Student: Which surface does this nanobody cover on its target, a DinB family protein from Bacteroidota?

Target: MDNRITHWQSRLDRVSRSVEDEFGKLDVSSLNWKPNAEAWSIGQNLDHLITLNRTYFPILEATLAGTQSLPWTARLKPIRKFFGRMILKSVLPDRKRKIKTFVVWEPTESSLPESIVQRFLDHQKELWVRLETVLPLLDSGKVIPSPASGVIVYNLEDFFEIVVTHEERHLNQAREVLALHQQEAVGA

Starting nanobody: EVQLVESGGGLVQTGGSLRLSCTASGSISDFGYMGWYRQVPGTQYELVAGILSSGRTIYEDSVKGRFTISRDNAKNTLYLQMNSLKPEDTGMYYCAGYDRKSSQPSWGQGTQVTVSS

Tutor: A mostly helical patch with adjoining loops, around target residues Ile5, Leu64, Glu132 and Pro136. Numbering is sequential along each chain, with no antibody scheme. All structures and binding effects here are computed, and none is measured.

Student: With the starting design as the reference, what does G32K/Y98S do?

Tutor: Predicted binding is greatly reduced. In the reference, CDR1's Gly32 grazes the target's Glu132, while CDR3's Tyr98 packs against Ile5, Glu132 and Leu135. The variant has no reliable pose, so its contacts are unknown. Losing the ring or crowding position 32 could each be responsible.

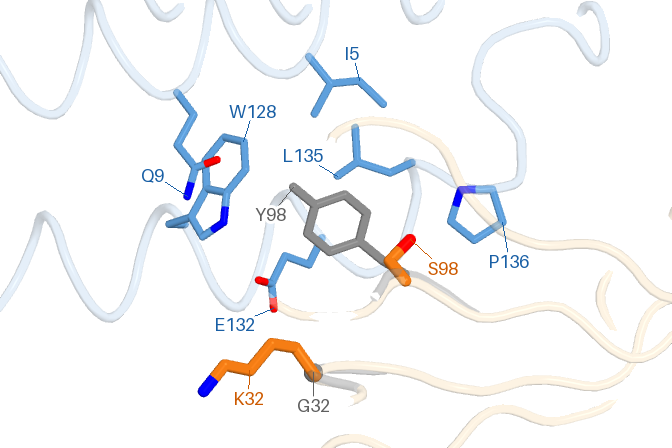
G32K/Y98S overlaid on the reference pose near Ile5, Glu132 and Leu135, with old side chains gray, new ones orange and target residues blue. Here and below, any dashes link polar atoms that lie close in one sampled model; the text counts only contacts that most of the models share.

Student: What about R100D in CDR3?

Tutor: It ranks far worse. Arg100 lies against the target's Glu132 and forms a salt bridge with it. The variant cannot be placed confidently, but aspartate would presumably turn that attraction into repulsion.

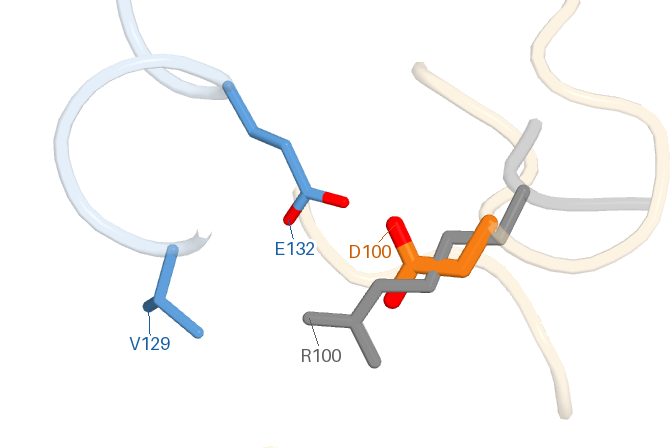
R100D overlaid on the reference pose beside the target's Val129 and Glu132.

Student: And Y98H/P105W?

Tutor: This is expected to be a much weaker binder. CDR3's Pro105 rests on the target's Ile5, Leu135 and Pro136, sharing the first two with Tyr98. No dependable pose emerges. A smaller polar ring and a bulky tryptophan may together spoil this hydrophobic fit.

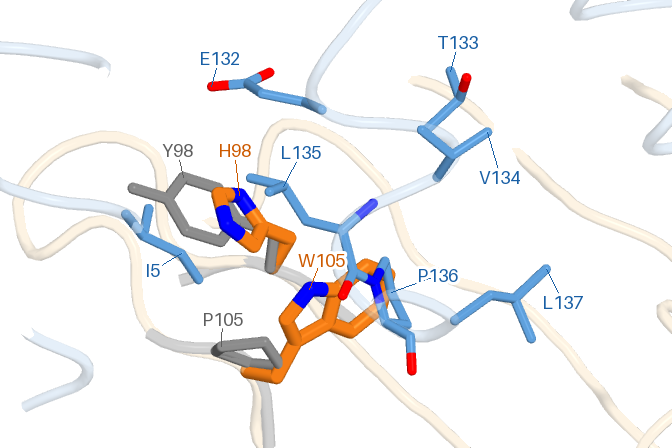
Y98H/P105W overlaid on the reference pose near the target's Ile5, Leu135 and Pro136.

Student: How does G32S fare?

Tutor: It ranks far worse, with an uncertain pose. Glycine's faint contact with the target's Glu132 hardly explains that. Perhaps CDR1 needs glycine's backbone freedom, or has no room for a side chain.

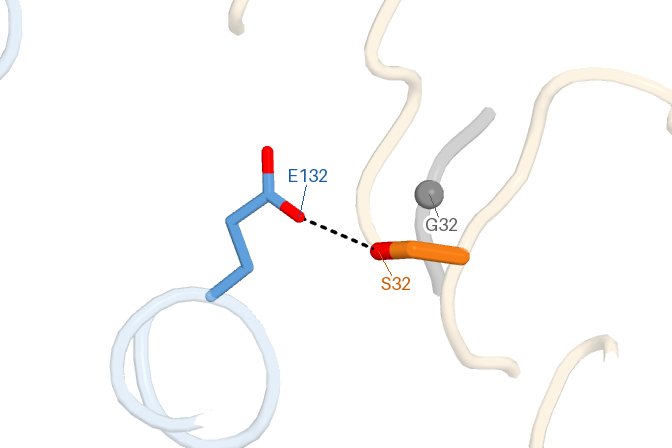
G32S beside the target's Glu132.

Student: What happens with Y33H next door?

Tutor: Predicted binding drops sharply. Tyr33 packs against the target's Thr133 and Pro136, and the histidine variant has no trustworthy pose. Its smaller, more polar ring may cover that surface poorly.

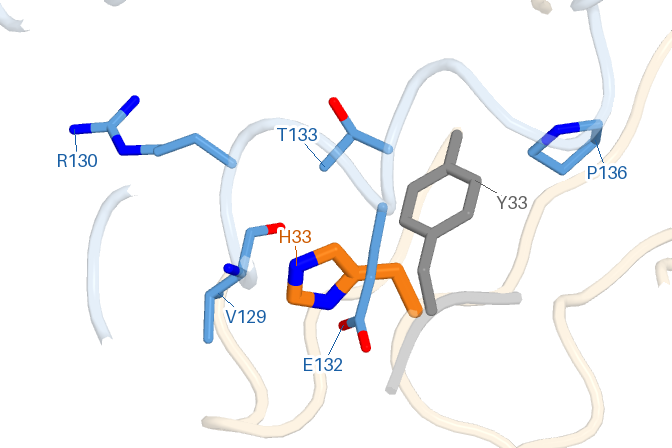
Y33H overlaid on the reference pose near the target's Glu132, Thr133 and Pro136.

Student: And R100Y/S102L, both in CDR3?

Tutor: The pair ranks far worse and cannot be placed reliably. Tyrosine cannot make Arg100's salt bridge to the target's Glu132, whereas Ser102 only brushes Met1. The lost charge is the likelier cause, though this step does not separate the two.

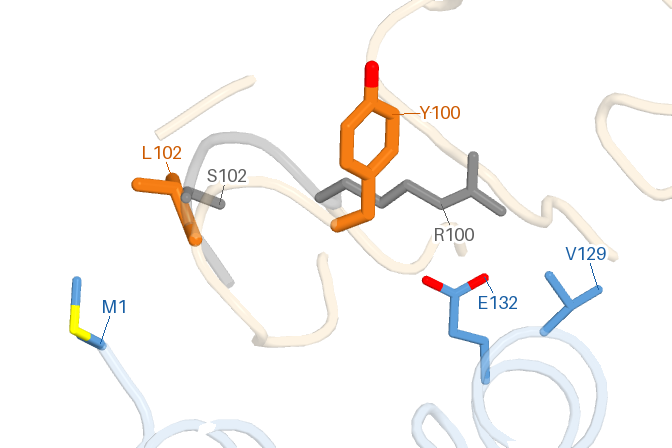
R100Y/S102L overlaid on the reference pose near the target's Met1, Val129 and Glu132.

Student: What does A96S/S102G give?

Tutor: Predicted binding is reduced, and the pose is uncertain. These CDR3 residues only skim the target, Ala96 at Pro136 and Ser102 at Met1, so the contacts offer little explanation. The loop's shape or flexibility may have changed.

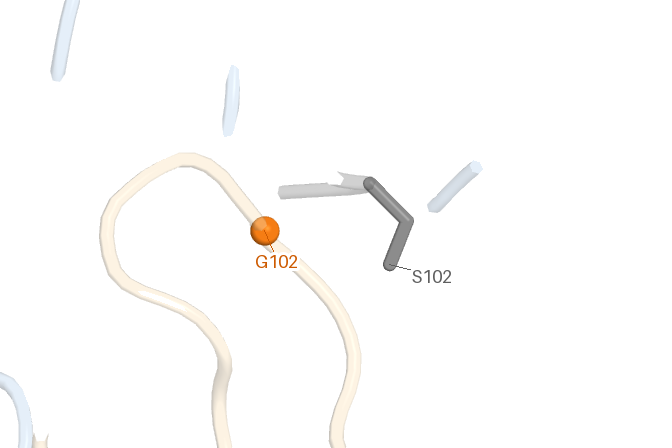
S102G overlaid on the reference pose, with no target residue close enough to draw.

Student: How about R56N in CDR2?

Tutor: That is expected to be a weaker binder. Arg56 forms a salt bridge with the target's Glu61 but also sits near the like-charged Arg130. Asparagine gives no convincing pose, which suggests that the attraction outweighs the repulsion.

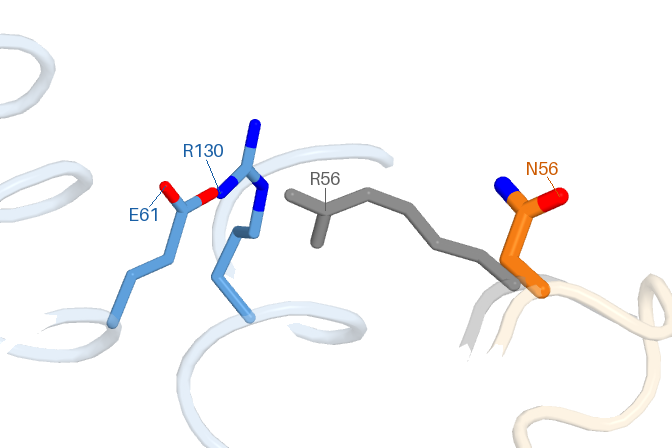
R56N with the target's Glu61 and Arg130.

Student: What does Y98H do alone?

Tutor: It ranks worse, again without a dependable pose. Histidine probably cannot match tyrosine's packing on the target's Ile5, Glu132 and Leu135. The loss is smaller than with Y98H/P105W, implying that tryptophan added harm there.

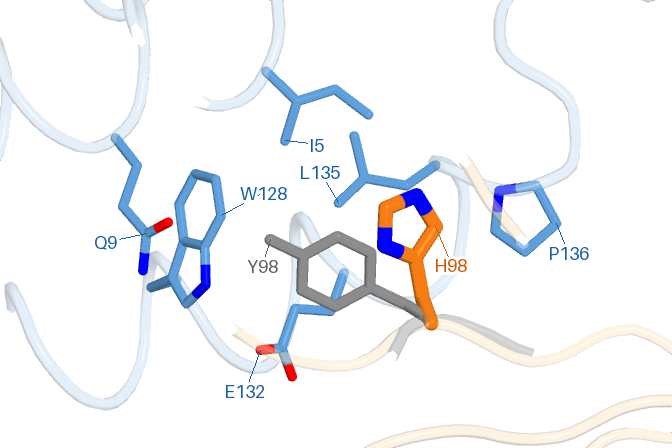
Y98H overlaid on the reference pose near the target's Ile5, Glu132 and Leu135.

Student: And Y33N?

Tutor: Predicted binding is greatly reduced, and the pose is unresolved. Asparagine removes the ring that lay on the target's Thr133 and Pro136. Taken with histidine, this suggests that the position needs a larger, less polar surface.

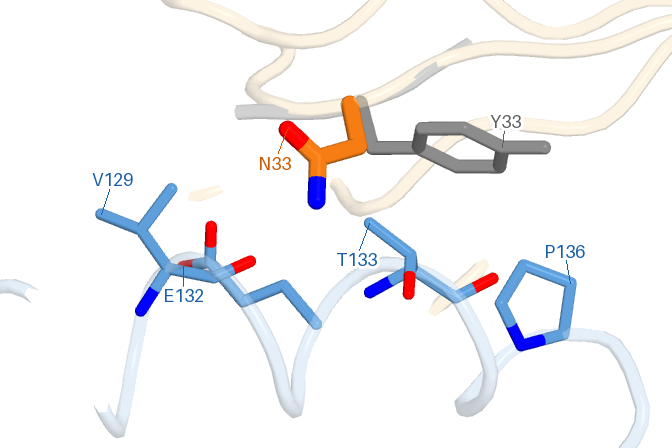
Y33N overlaid on the reference pose near the target's Glu132, Thr133 and Pro136.

Student: What comes of S54D in CDR2?

Tutor: Predicted binding is improved, and this becomes the reference. Ser54 had no consistent contact, and Asp54 sits near the target's Glu126, a like charge that cannot itself explain the gain. However, the binder's Arg56 switches its salt bridge from Glu61 to Glu126, Leu52 gains packing on Val129, and Tyr33 on Glu132. The benefit may come from this resettling.

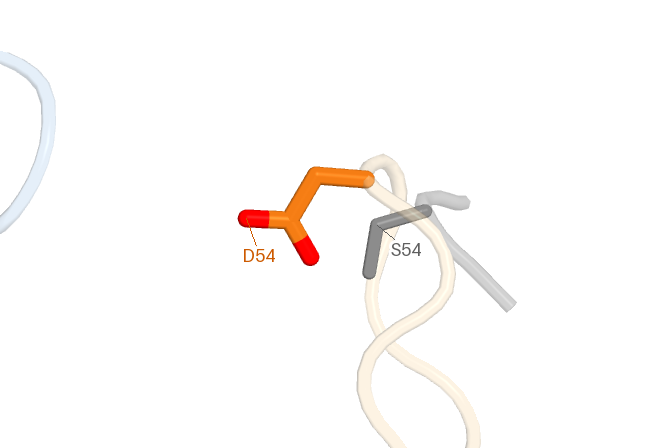
S54D, with no target residue close enough to draw.

Student: What if S53N is added beside it?

Tutor: It ranks worse than the new reference. Ser53 lightly touches the target's Val129, while asparagine makes no lasting contact. The binder's Tyr33 loses its packing on Glu132, and Asp54 is no longer near Glu126, so the new arrangement seems partly undone.

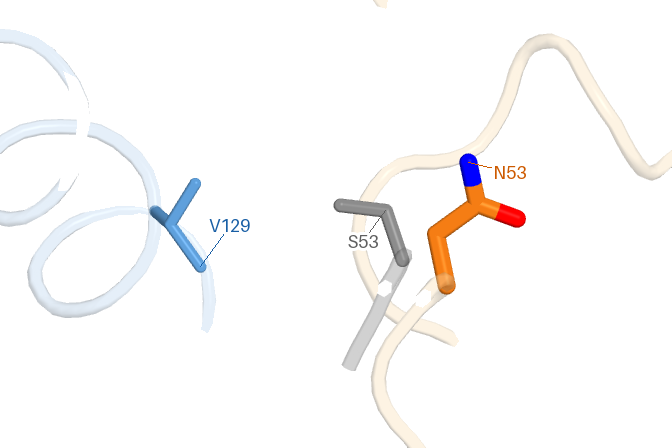
S53N beside the target's Val129.

Student: And G32M?

Tutor: This is expected to be a much weaker binder, with no reliable pose. Gly32 still only grazes the target's Glu132. Since small polar serine and long hydrophobic methionine both fare badly, the loop probably needs glycine itself.

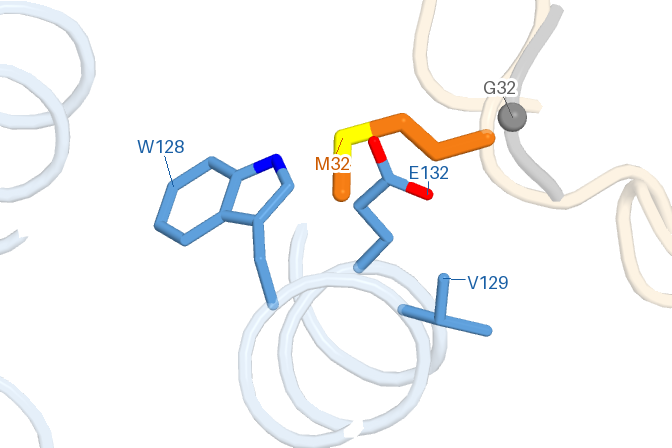
G32M overlaid on the reference pose near the target's Trp128, Val129 and Glu132.

Student: How does Q104K in CDR3 compare?

Tutor: It ranks better and joins S54D in the reference. Gln104 packed against the target's Asp2 and hydrogen-bonded to its backbone, whereas lysine makes only glancing contact. The contacts do not explain the gain, although a positive charge near that aspartate could help.

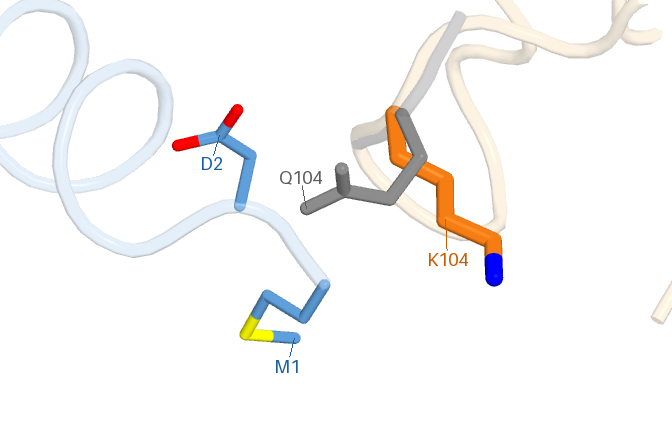
Q104K beside the target's Met1 and Asp2.

Student: What about I58S/S103N?

Tutor: Predicted binding falls steeply, and the pose is uncertain. CDR2's Ile58 packs against the target's Leu64, while CDR3's Ser103 brushes Ile5, Thr6 and Gln9. Serine probably gives up a hydrophobic contact, but asparagine might also crowd the helix, so neither can be singled out.

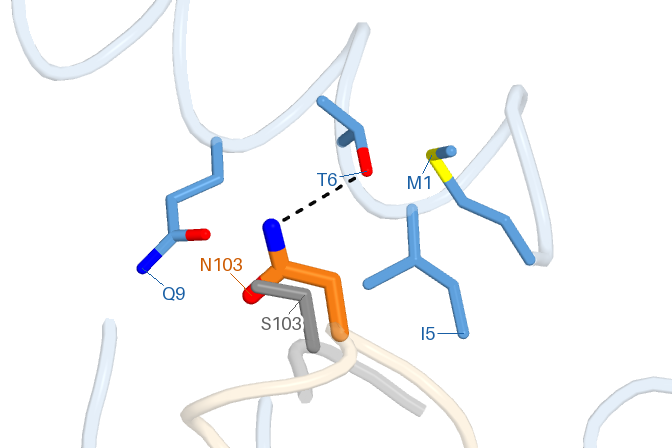
S103N near the target's Ile5, Thr6 and Gln9.

Student: And Y33F/S102L?

Tutor: This is expected to be a stronger binder, and both mutations are kept. Phe33 retains packing on the target's Glu132 and Thr133 but loses Pro136, which the binder's Tyr37 picks up. Leu102 just reaches Met1, where serine had no stable contact, and Ser103 gains a backbone-to-backbone hydrogen bond with Asp2. Tyrosine's hydroxyl appears dispensable, but neither mutation can take the credit alone.

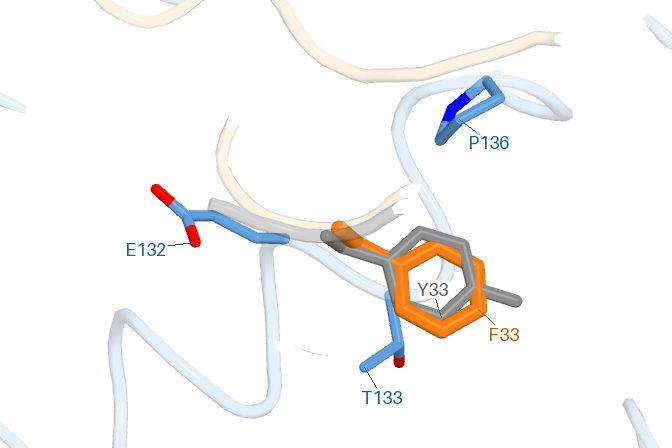
Y33F with the target's Glu132, Thr133 and Pro136.

Student: Which design comes out best overall?

Tutor: The one carrying Y33F/S54D/S102L/Q104K. It ranks far better than the start and has a confidently predicted interface.

Final nanobody: EVQLVESGGGLVQTGGSLRLSCTASGSISDFGFMGWYRQVPGTQYELVAGILSDGRTIYEDSVKGRFTISRDNAKNTLYLQMNSLKPEDTGMYYCAGYDRKLSKPSWGQGTQVTVSS

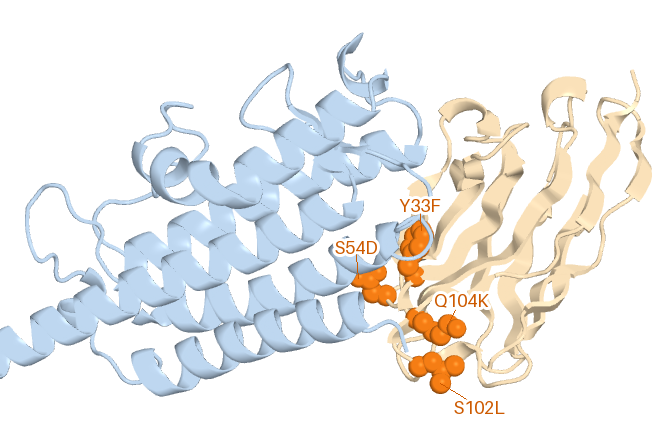
The final complex, with the target pale blue, the binder pale orange and the side chains that differ from the start as orange spheres.

Student: So what does this target want from a binder?

Tutor: The predictions favor large aromatic side chains and well-placed positive charges. The binder's Tyr98 covers the target's Ile5, Trp128, Glu132 and Leu135, and Phe33 lies on Glu132 and Thr133. Arg100 pairs with Glu132, and Arg56 with Glu126. Asp54 and Lys104 also help, for less clear reasons.

Hydrophobic residues at 58 and 105 appear useful against the target's Leu64 and its Ile5 and Pro136, though each is changed only alongside another mutation. The framework makes contacts too, untested by mutation: Tyr37 and Trp107 cover Pro136 and Leu137, Leu47 meets Leu64, and Glu46 pairs with Lys142.

The predictions argue against replacing the binder's Gly32, putting smaller polar residues at 33 or 98, removing either arginine's charge, or introducing asparagine at 53 or tryptophan at 105.